# Shaping a minibinder for a DUF2007 domain protein

The target is a DUF2007 domain-containing protein from Bacteroidota, possibly a single domain of it: MEKDWVCVFHSEQGFQAEIAREILENEEINCVVLNEHDSTFPSIGDLEIWVHQDFEVKATELLKDLIL

The starting design is a 93-residue helical minibinder: SPLEGLSPAEREQYLRDMKAMRELMAIFRASLRRIREAVRKSPDTKVLNEIIAELKELKKEYESPDLKDIVDQMIESNIIAHIILVKKKLAKQ

This is the structural model for those sequences.
């Protein structure tokens, strides 16, 4: 991952990662989704969402409700 | 290889399931974009209910319990996404 990017979300449920992406895109925050493990099904498995460090605080707050 | 040792029928079923899953994920991503656009205009549930109805019809096309469970998860996930996006829209007021 590039130097100035930080992980703000991690989920073992791929649907949650897709929701997280839509939340960030709704706020026009660019993000990168990384799959940490291979899965038999696409977008199911261990996923991370990374944003530029300038958006870390905002992204973390935006995703707070999805974590719980 | 995940295909190694499979009978021709098992291989065919595996490939059909893989294709079905990819199509379901594409449908799910499109449904989330529809919800995002709808919530920007209004907090009501009209588009969400249309998506739920569409996914319930889609679920009937599958015999596999695993694929039916995936569609159920898609429905639940669209509801969750709608709730969260509405909450964020209202917080901006």
């Amino acid at each position: 991952m590039e130097k100035d990017w930080v992980c703000v979300f991690h989920s073992e449920q791929g649907f949650q990662a897709e929701i997280a992406r839509e939340i960030l895109e709704n706020e026009e925050i660019n993000c990168v989704v990384l799959n940490e493990h291979d899965s038999t099904f696409p977008s199911i498995g261990d996923l991370e969402i990374w944003v530029h460090q300038d958006f870390e605080v905002k992204a973390t707050e935006l995703l707070k409700d999805l974590i719980l | 290889s995940p295909l190694e040792g499979l009978s021709p029928a098992e291989r065919e079923q595996y490939l059909r399931d893989m294709k079905a899953m990819r199509e379901l994920m594409a449908i799910f991503r499109a449904s989330l974009r529809r919800i995002r656009e709808a919530v920007r205009k209004s907090p009501d549930t009209k588009v969400l209910n249309e998506i739920i109805a569409e996914l319930k019809e889609l679920k009937k096309e599958y015999e596999s319990p695993d694929l039916k469970d995936i569609v159920d998860q898609m429905i639940e996930s669209n509801i969750i996404a709608h709730i969260i996006l509405v909450k964020k829209k209202l917080a901006k007021q």

The site centres on a target helix that presents hydrophobic Phe15, Ile19 and Ile23 beside polar Glu18, Glu22, Glu25, Asn26 and Glu27. At one end lies a target loop carrying Phe41, Pro42 and Ser43, and at the other lie the target's Leu62, Asp65 and Leu66. The binder covers this surface with its helices 1 and 3.

Every structure and outcome here is computed, and none has been measured experimentally. Each trial is compared with the baseline, the best design up to that point.

## The central target helix

Trial 1. What does phenylalanine in place of Ile70, on binder helix 3, do?

Result: Computed binding goes up, and the edit joins the baseline. Isoleucine touches only the target's Phe15, whereas the ring also reaches Ser43. Binder Ser77 now meets target Phe15 too, although helix 1 gives up contacts with target Ser43 and Ile44. A broad aromatic side chain probably spans the space between the target's helix and loop better.

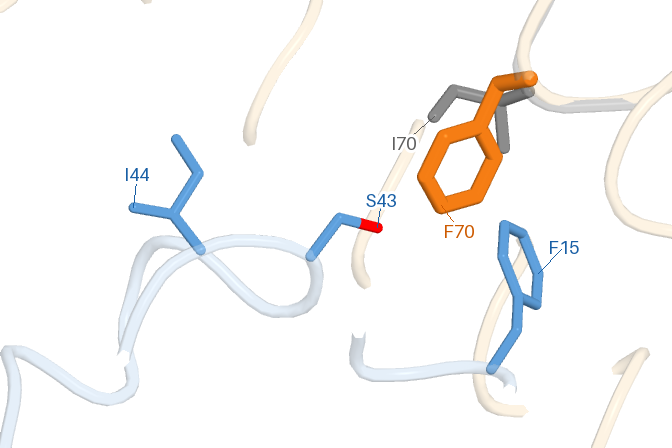
Phenylalanine in place of Ile70, with the old side chain gray, the new one orange, and target Phe15, Ser43 and Ile44 blue. Throughout, dashed lines are the polar contacts of just the one model drawn; the description keeps to bonds found in a majority of the models.

Trial 2. How does asparagine in place of Ser77, further along helix 3, fare?

Result: It falls far behind in the prediction, so serine stays. Serine rests against target Phe15, but the variant cannot be placed reliably on the target. A larger polar group may be hard for this baseline to accommodate, though there are no dependable new contacts to show it.

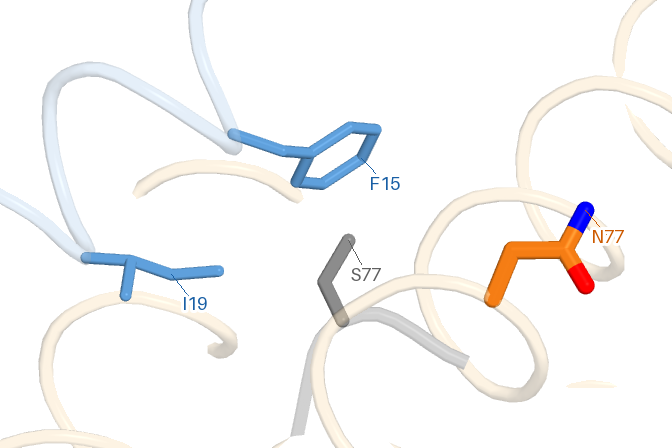
Asparagine in place of Ser77, overlaid on the baseline's pose beside target Phe15 and Ile19.

Trial 3. What follows from glycine in place of Arg29 and aspartate in place of Leu32, both on helix 1?

Result: Computed binding drops sharply, and neither edit is kept. In the baseline, Arg29 forms a salt bridge with target Glu18, while Leu32 lies against target Glu18, Ile19 and Glu22. The variant has no convincing bound arrangement. Glycine removes the positive charge and tends to loosen helices, and aspartate brings negative charge toward glutamates, so either or both could be responsible.

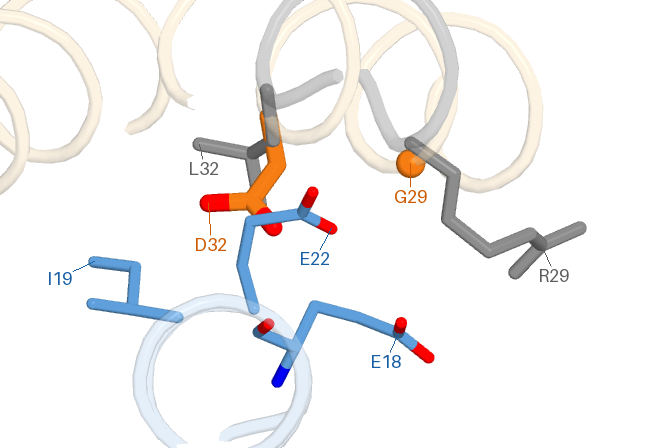
Glycine in place of Arg29 and aspartate in place of Leu32, overlaid on the baseline's pose near target Glu18, Ile19 and Glu22.

Trial 4. What happens with valine in place of Ala81, on helix 3?

Result: The variant is a poorer predicted binder, and alanine stays. Both side chains touch target Ile19, but their surroundings differ. Binder Met25 loses target Phe15, binder Leu32 loses target Ile19, and binder Ser77 switches from Phe15 to Ile19. The bulkier, branched valine may push its neighbours out of position.

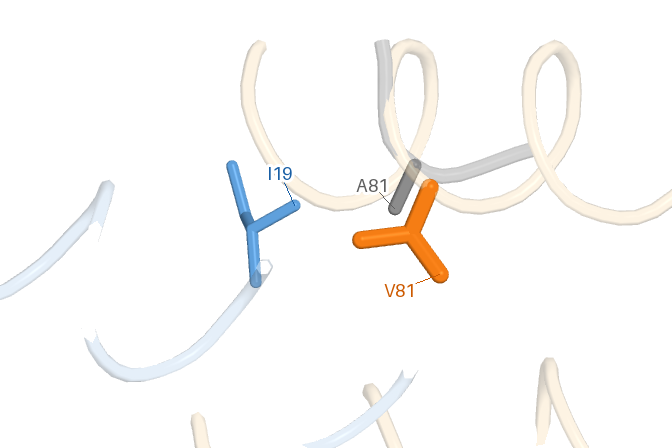
Valine in place of Ala81, beside target Ile19.

## The target loop and the hydrophobic strip beside it

Trial 5. What is the effect of alanine in place of Met21, on helix 1?

Result: Computed binding is about the same, and the baseline retains methionine. Methionine only grazes target Pro42, while alanine sits against it. Binder Tyr14 gains a hydrogen bond to the backbone of target Phe41, and binder Asp66 also meets that residue. These added contacts bring no clear benefit.

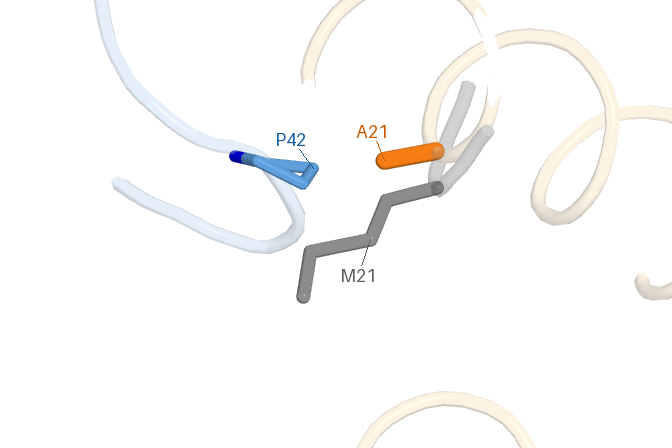
Alanine in place of Met21, beside target Pro42.

Trial 6. How does valine in place of Phe70 compare?

Result: It comes out behind in the prediction, so phenylalanine remains. Valine still touches target Phe15 but not Ser43, and binder Ser77 loses its contact with Phe15. This undoes the contacts gained in trial 1, suggesting that a short aliphatic group lacks the reach needed here.

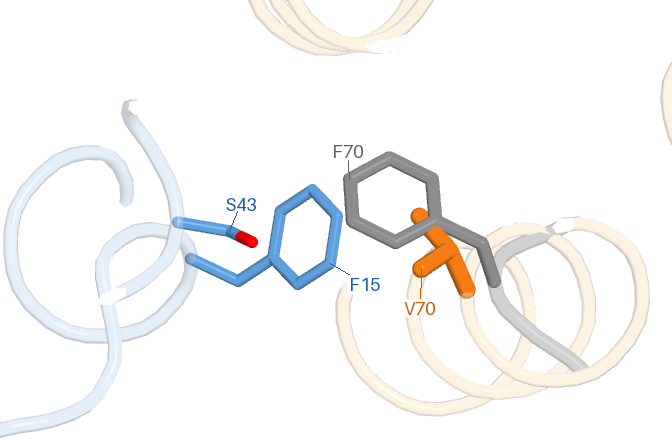
Valine in place of Phe70, with target Phe15 and Ser43.

Trial 7. What does leucine in place of Ile80, on helix 3, do?

Result: The prediction is essentially level, and isoleucine stays. Isoleucine brushes target Ile19, and leucine brushes target Ile19 and Leu66. Binder Met25 also regains target Ser43. Such light contact at position 80 probably does little to distinguish two hydrophobic side chains of equal size.

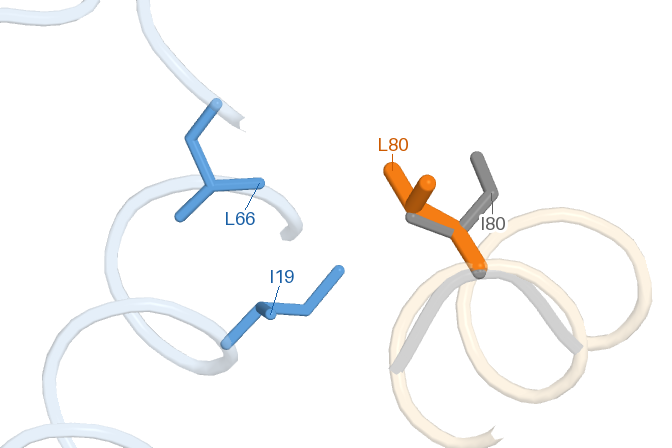
Leucine in place of Ile80, near target Ile19 and Leu66.

Trial 8. What comes of histidine in place of Arg22, on helix 1, together with leucine in place of Phe70?

Result: The pair is predicted to destabilize the complex and is set aside. Histidine touches target Pro42, as arginine does. Leucine keeps target Phe15 but loses Ser43, and binder Ser77 again parts from Phe15. The resemblance to trial 6 points toward position 70, but this trial cannot separate the edits.

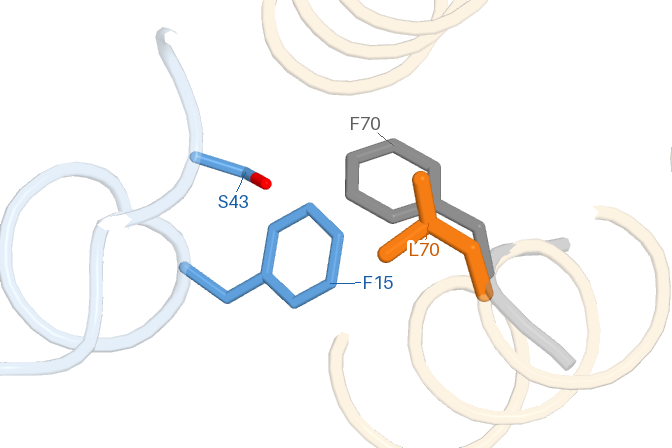
Leucine in place of Phe70, with target Phe15 and Ser43.

Trial 9. How does methionine in place of Leu85, on helix 3, fare?

Result: It is a much poorer predicted binder, and leucine stays. Leucine lies against target Ile23 and Asn26, while the variant yields no trustworthy placement. Both residues are hydrophobic, so leucine's compact, branched shape may matter, but the contacts do not explain so large a loss.

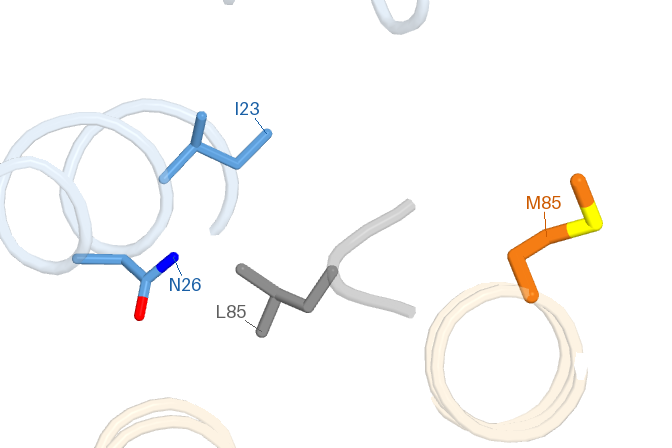
Methionine in place of Leu85, overlaid on the baseline's pose beside target Ile23 and Asn26.

Trial 10. What happens with alanine in place of Met21 plus isoleucine in place of Asp66, on binder helices 1 and 3 respectively?

Result: Computed binding goes up greatly, and both edits enter the baseline. Binder Asp66 has no consistent partner on the target, whereas isoleucine meets target Phe41. Alanine touches target Phe41 and Pro42, where methionine only skims the proline. Binder Asp17, Phe70 and Ile80 also gain contact with target Phe41, Pro42 and Ile19, respectively.

Since alanine alone is neutral in trial 5, isoleucine makes the difference, although it may need alanine alongside it. The pair plausibly gives the target's Phe41 ring a hydrophobic recess.

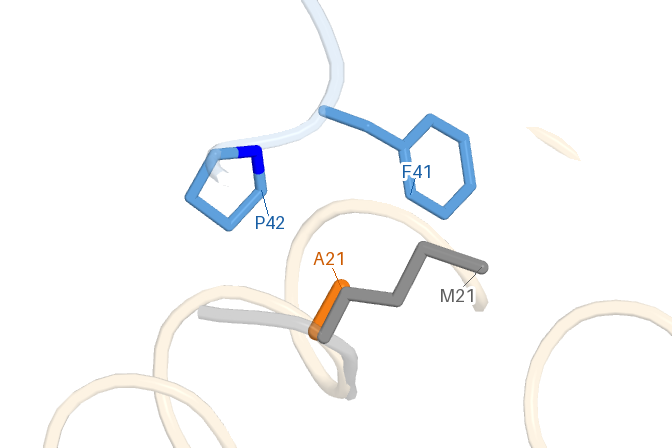
Alanine in place of Met21, with target Phe41 and Pro42.

Trial 11. On this baseline, what does asparagine in place of Ser77 do?

Result: Predicted binding hardly changes, and serine is retained. Asparagine keeps serine's contact with target Phe15 and adds Ile19, while binder Met25 reaches target Gly14. The same edit is very costly in trial 2, so its effect depends on the rest of the binder. A better hold on the loop may make it tolerable.

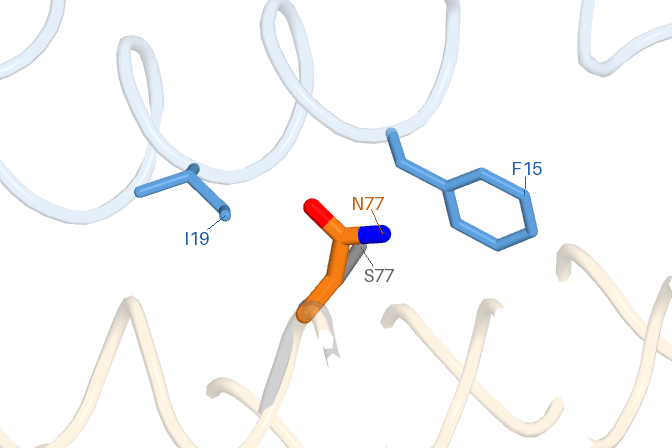
Asparagine in place of Ser77, beside target Phe15 and Ile19.

## The acidic flank and the patch around target Leu62

Trial 12. What is the effect of valine in place of Lys88, near the end of helix 3?

Result: The edit is predicted to stabilize the complex and is carried forward. Lysine touches target Ile23 and Leu62, forms a hydrogen bond to the Leu62 backbone, and makes a salt bridge with target Asp65. Valine rests against target Glu27 and Leu62, and binder Ile84 picks up Asp65. Compact packing may be worth more here than the polar bonds of a flexible lysine, for which water competes.

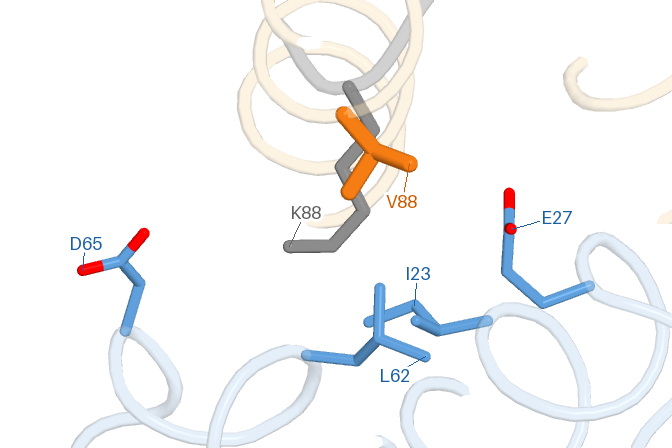
Valine in place of Lys88, among target Ile23, Glu27, Leu62 and Asp65.

Trial 13. How does alanine in place of Leu32, on helix 1, compare?

Result: Computed binding goes down, so leucine remains. Leucine spans target Glu18, Ile19 and Glu22, but alanine reaches only Glu22. Binder Val88 also loses target Glu27. No charge is introduced, unlike in trial 3, so the likely cost is lost packing over the target's isoleucine and the carbon stem of its Glu18.

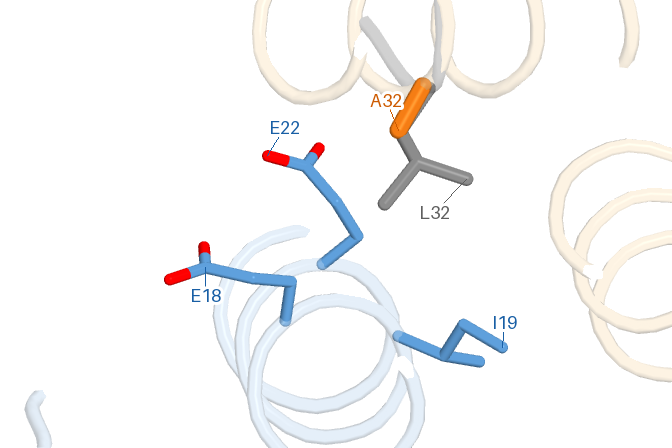
Alanine in place of Leu32, facing target Glu18, Ile19 and Glu22.

Trial 14. What follows from isoleucine in place of Arg40, late in binder helix 1?

Result: The designs roughly tie in the prediction, and arginine stays. Arginine forms hydrogen bonds with both the backbone and side chain of target Asn26, which isoleucine merely grazes. These bonds at the edge of the site appear to contribute little.

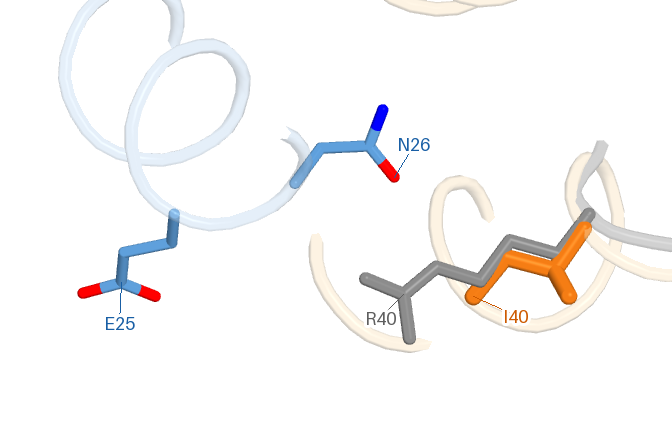
Isoleucine in place of Arg40, near target Glu25 and Asn26.

## Around target Phe41 and Pro42

Trial 15. What does leucine in place of Phe70 do on its own?

Result: It comes out behind in the prediction and is not kept. Phenylalanine touches target Phe15, Pro42 and Ser43, while leucine touches target Phe15 and Phe41. New contacts from binder Met25 to target Gly14 and from binder Phe28 to target Ile19 do not compensate. With isoleucine, valine and leucine all trailing, the ring's size and flat shape seem to matter beyond hydrophobicity alone.

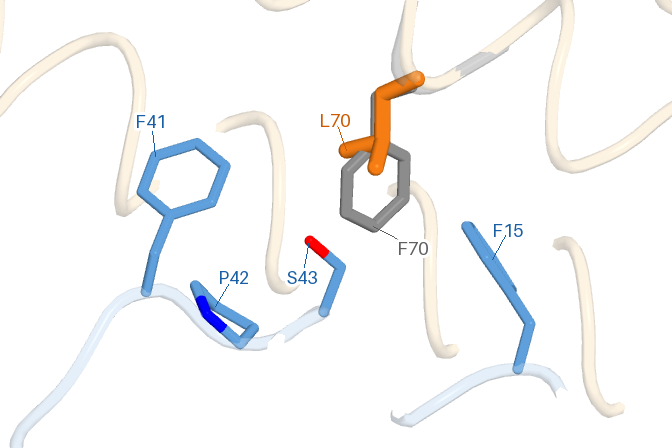
Leucine in place of Phe70, with target Phe15, Phe41, Pro42 and Ser43.

Trial 16. What comes of glutamate in place of Asp17 and methionine in place of Ala21, both on helix 1?

Result: The variant is a poorer predicted binder, and the baseline stands. Aspartate's faint contact with target Phe41 disappears with glutamate. Methionine keeps target Pro42 but loses Phe41, as binder Ile66 also loses that ring. This fits the idea that a small residue at binder position 21 leaves room for it, though the glutamate may share responsibility.

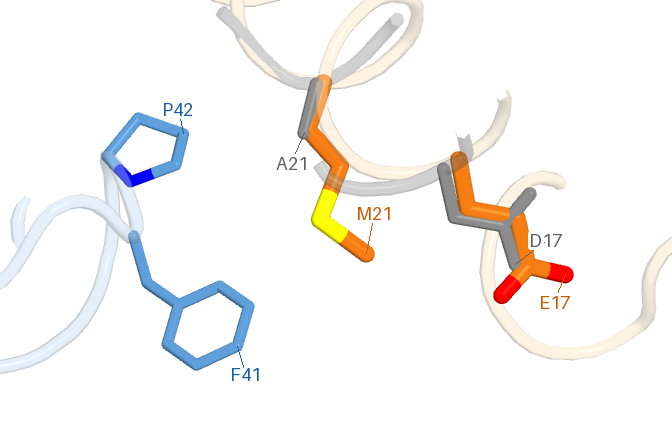
Glutamate in place of Asp17 and methionine in place of Ala21, near target Phe41 and Pro42.

Trial 17. How does valine in place of Arg22 fare?

Result: Computed binding holds about steady, and arginine is retained. Either side chain rests on target Pro42. Elsewhere, binder Met25 gains target Ser43 and binder Val88 loses target Glu27. Contact with the proline apparently needs neither arginine's length nor its charge.

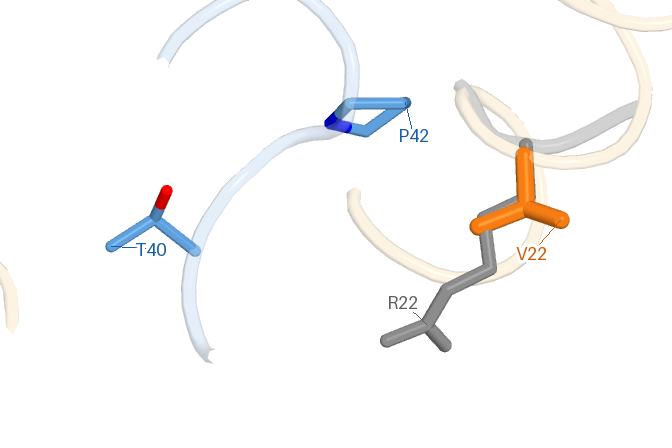
Valine in place of Arg22, beside target Thr40 and Pro42.

## The whole interface

The best design overall is the baseline set in trial 12: SPLEGLSPAEREQYLRDMKAARELMAIFRASLRRIREAVRKSPDTKVLNEIIAELKELKKEYESPILKDFVDQMIESNIIAHIILVKVKLAKQ

It carries alanine in place of Met21, isoleucine in place of Asp66, phenylalanine in place of Ile70 and valine in place of Lys88. It is a far better predicted binder than the start, and its interface is modelled with confidence.

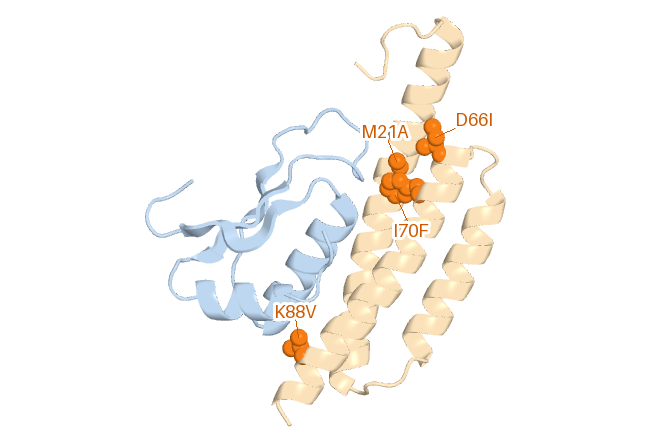
The final complex, with the target pale blue, the binder pale orange and the side chains that differ from the start as orange spheres.

Against this target, the predictions favor closely fitted hydrophobic packing. At the loop, that means an aromatic ring at binder position 70, linking target Phe15 with Pro42 and Ser43, and a hydrophobic residue at 66 paired with a small one at 21 around target Phe41. Along the target's Ile19 and Ile23, they favor leucine at binder positions 32 and 85 and alanine at 81. Beside target Leu62, they prefer valine to lysine at 88.

Binder Arg29, Arg36, Lys87 and Lys92 complement the target's acidic residues with salt bridges, although no trial isolates their value. Binder positions 22, 40 and 80 tolerate the single edits tried, and serine is the safer choice at 77, where asparagine is tolerated on only one of two baselines.

The predictions argue against aliphatic residues at binder position 70, extra bulk at 81, a shortened side chain at 32, methionine at 85, and glycine at 29 combined with aspartate at 32.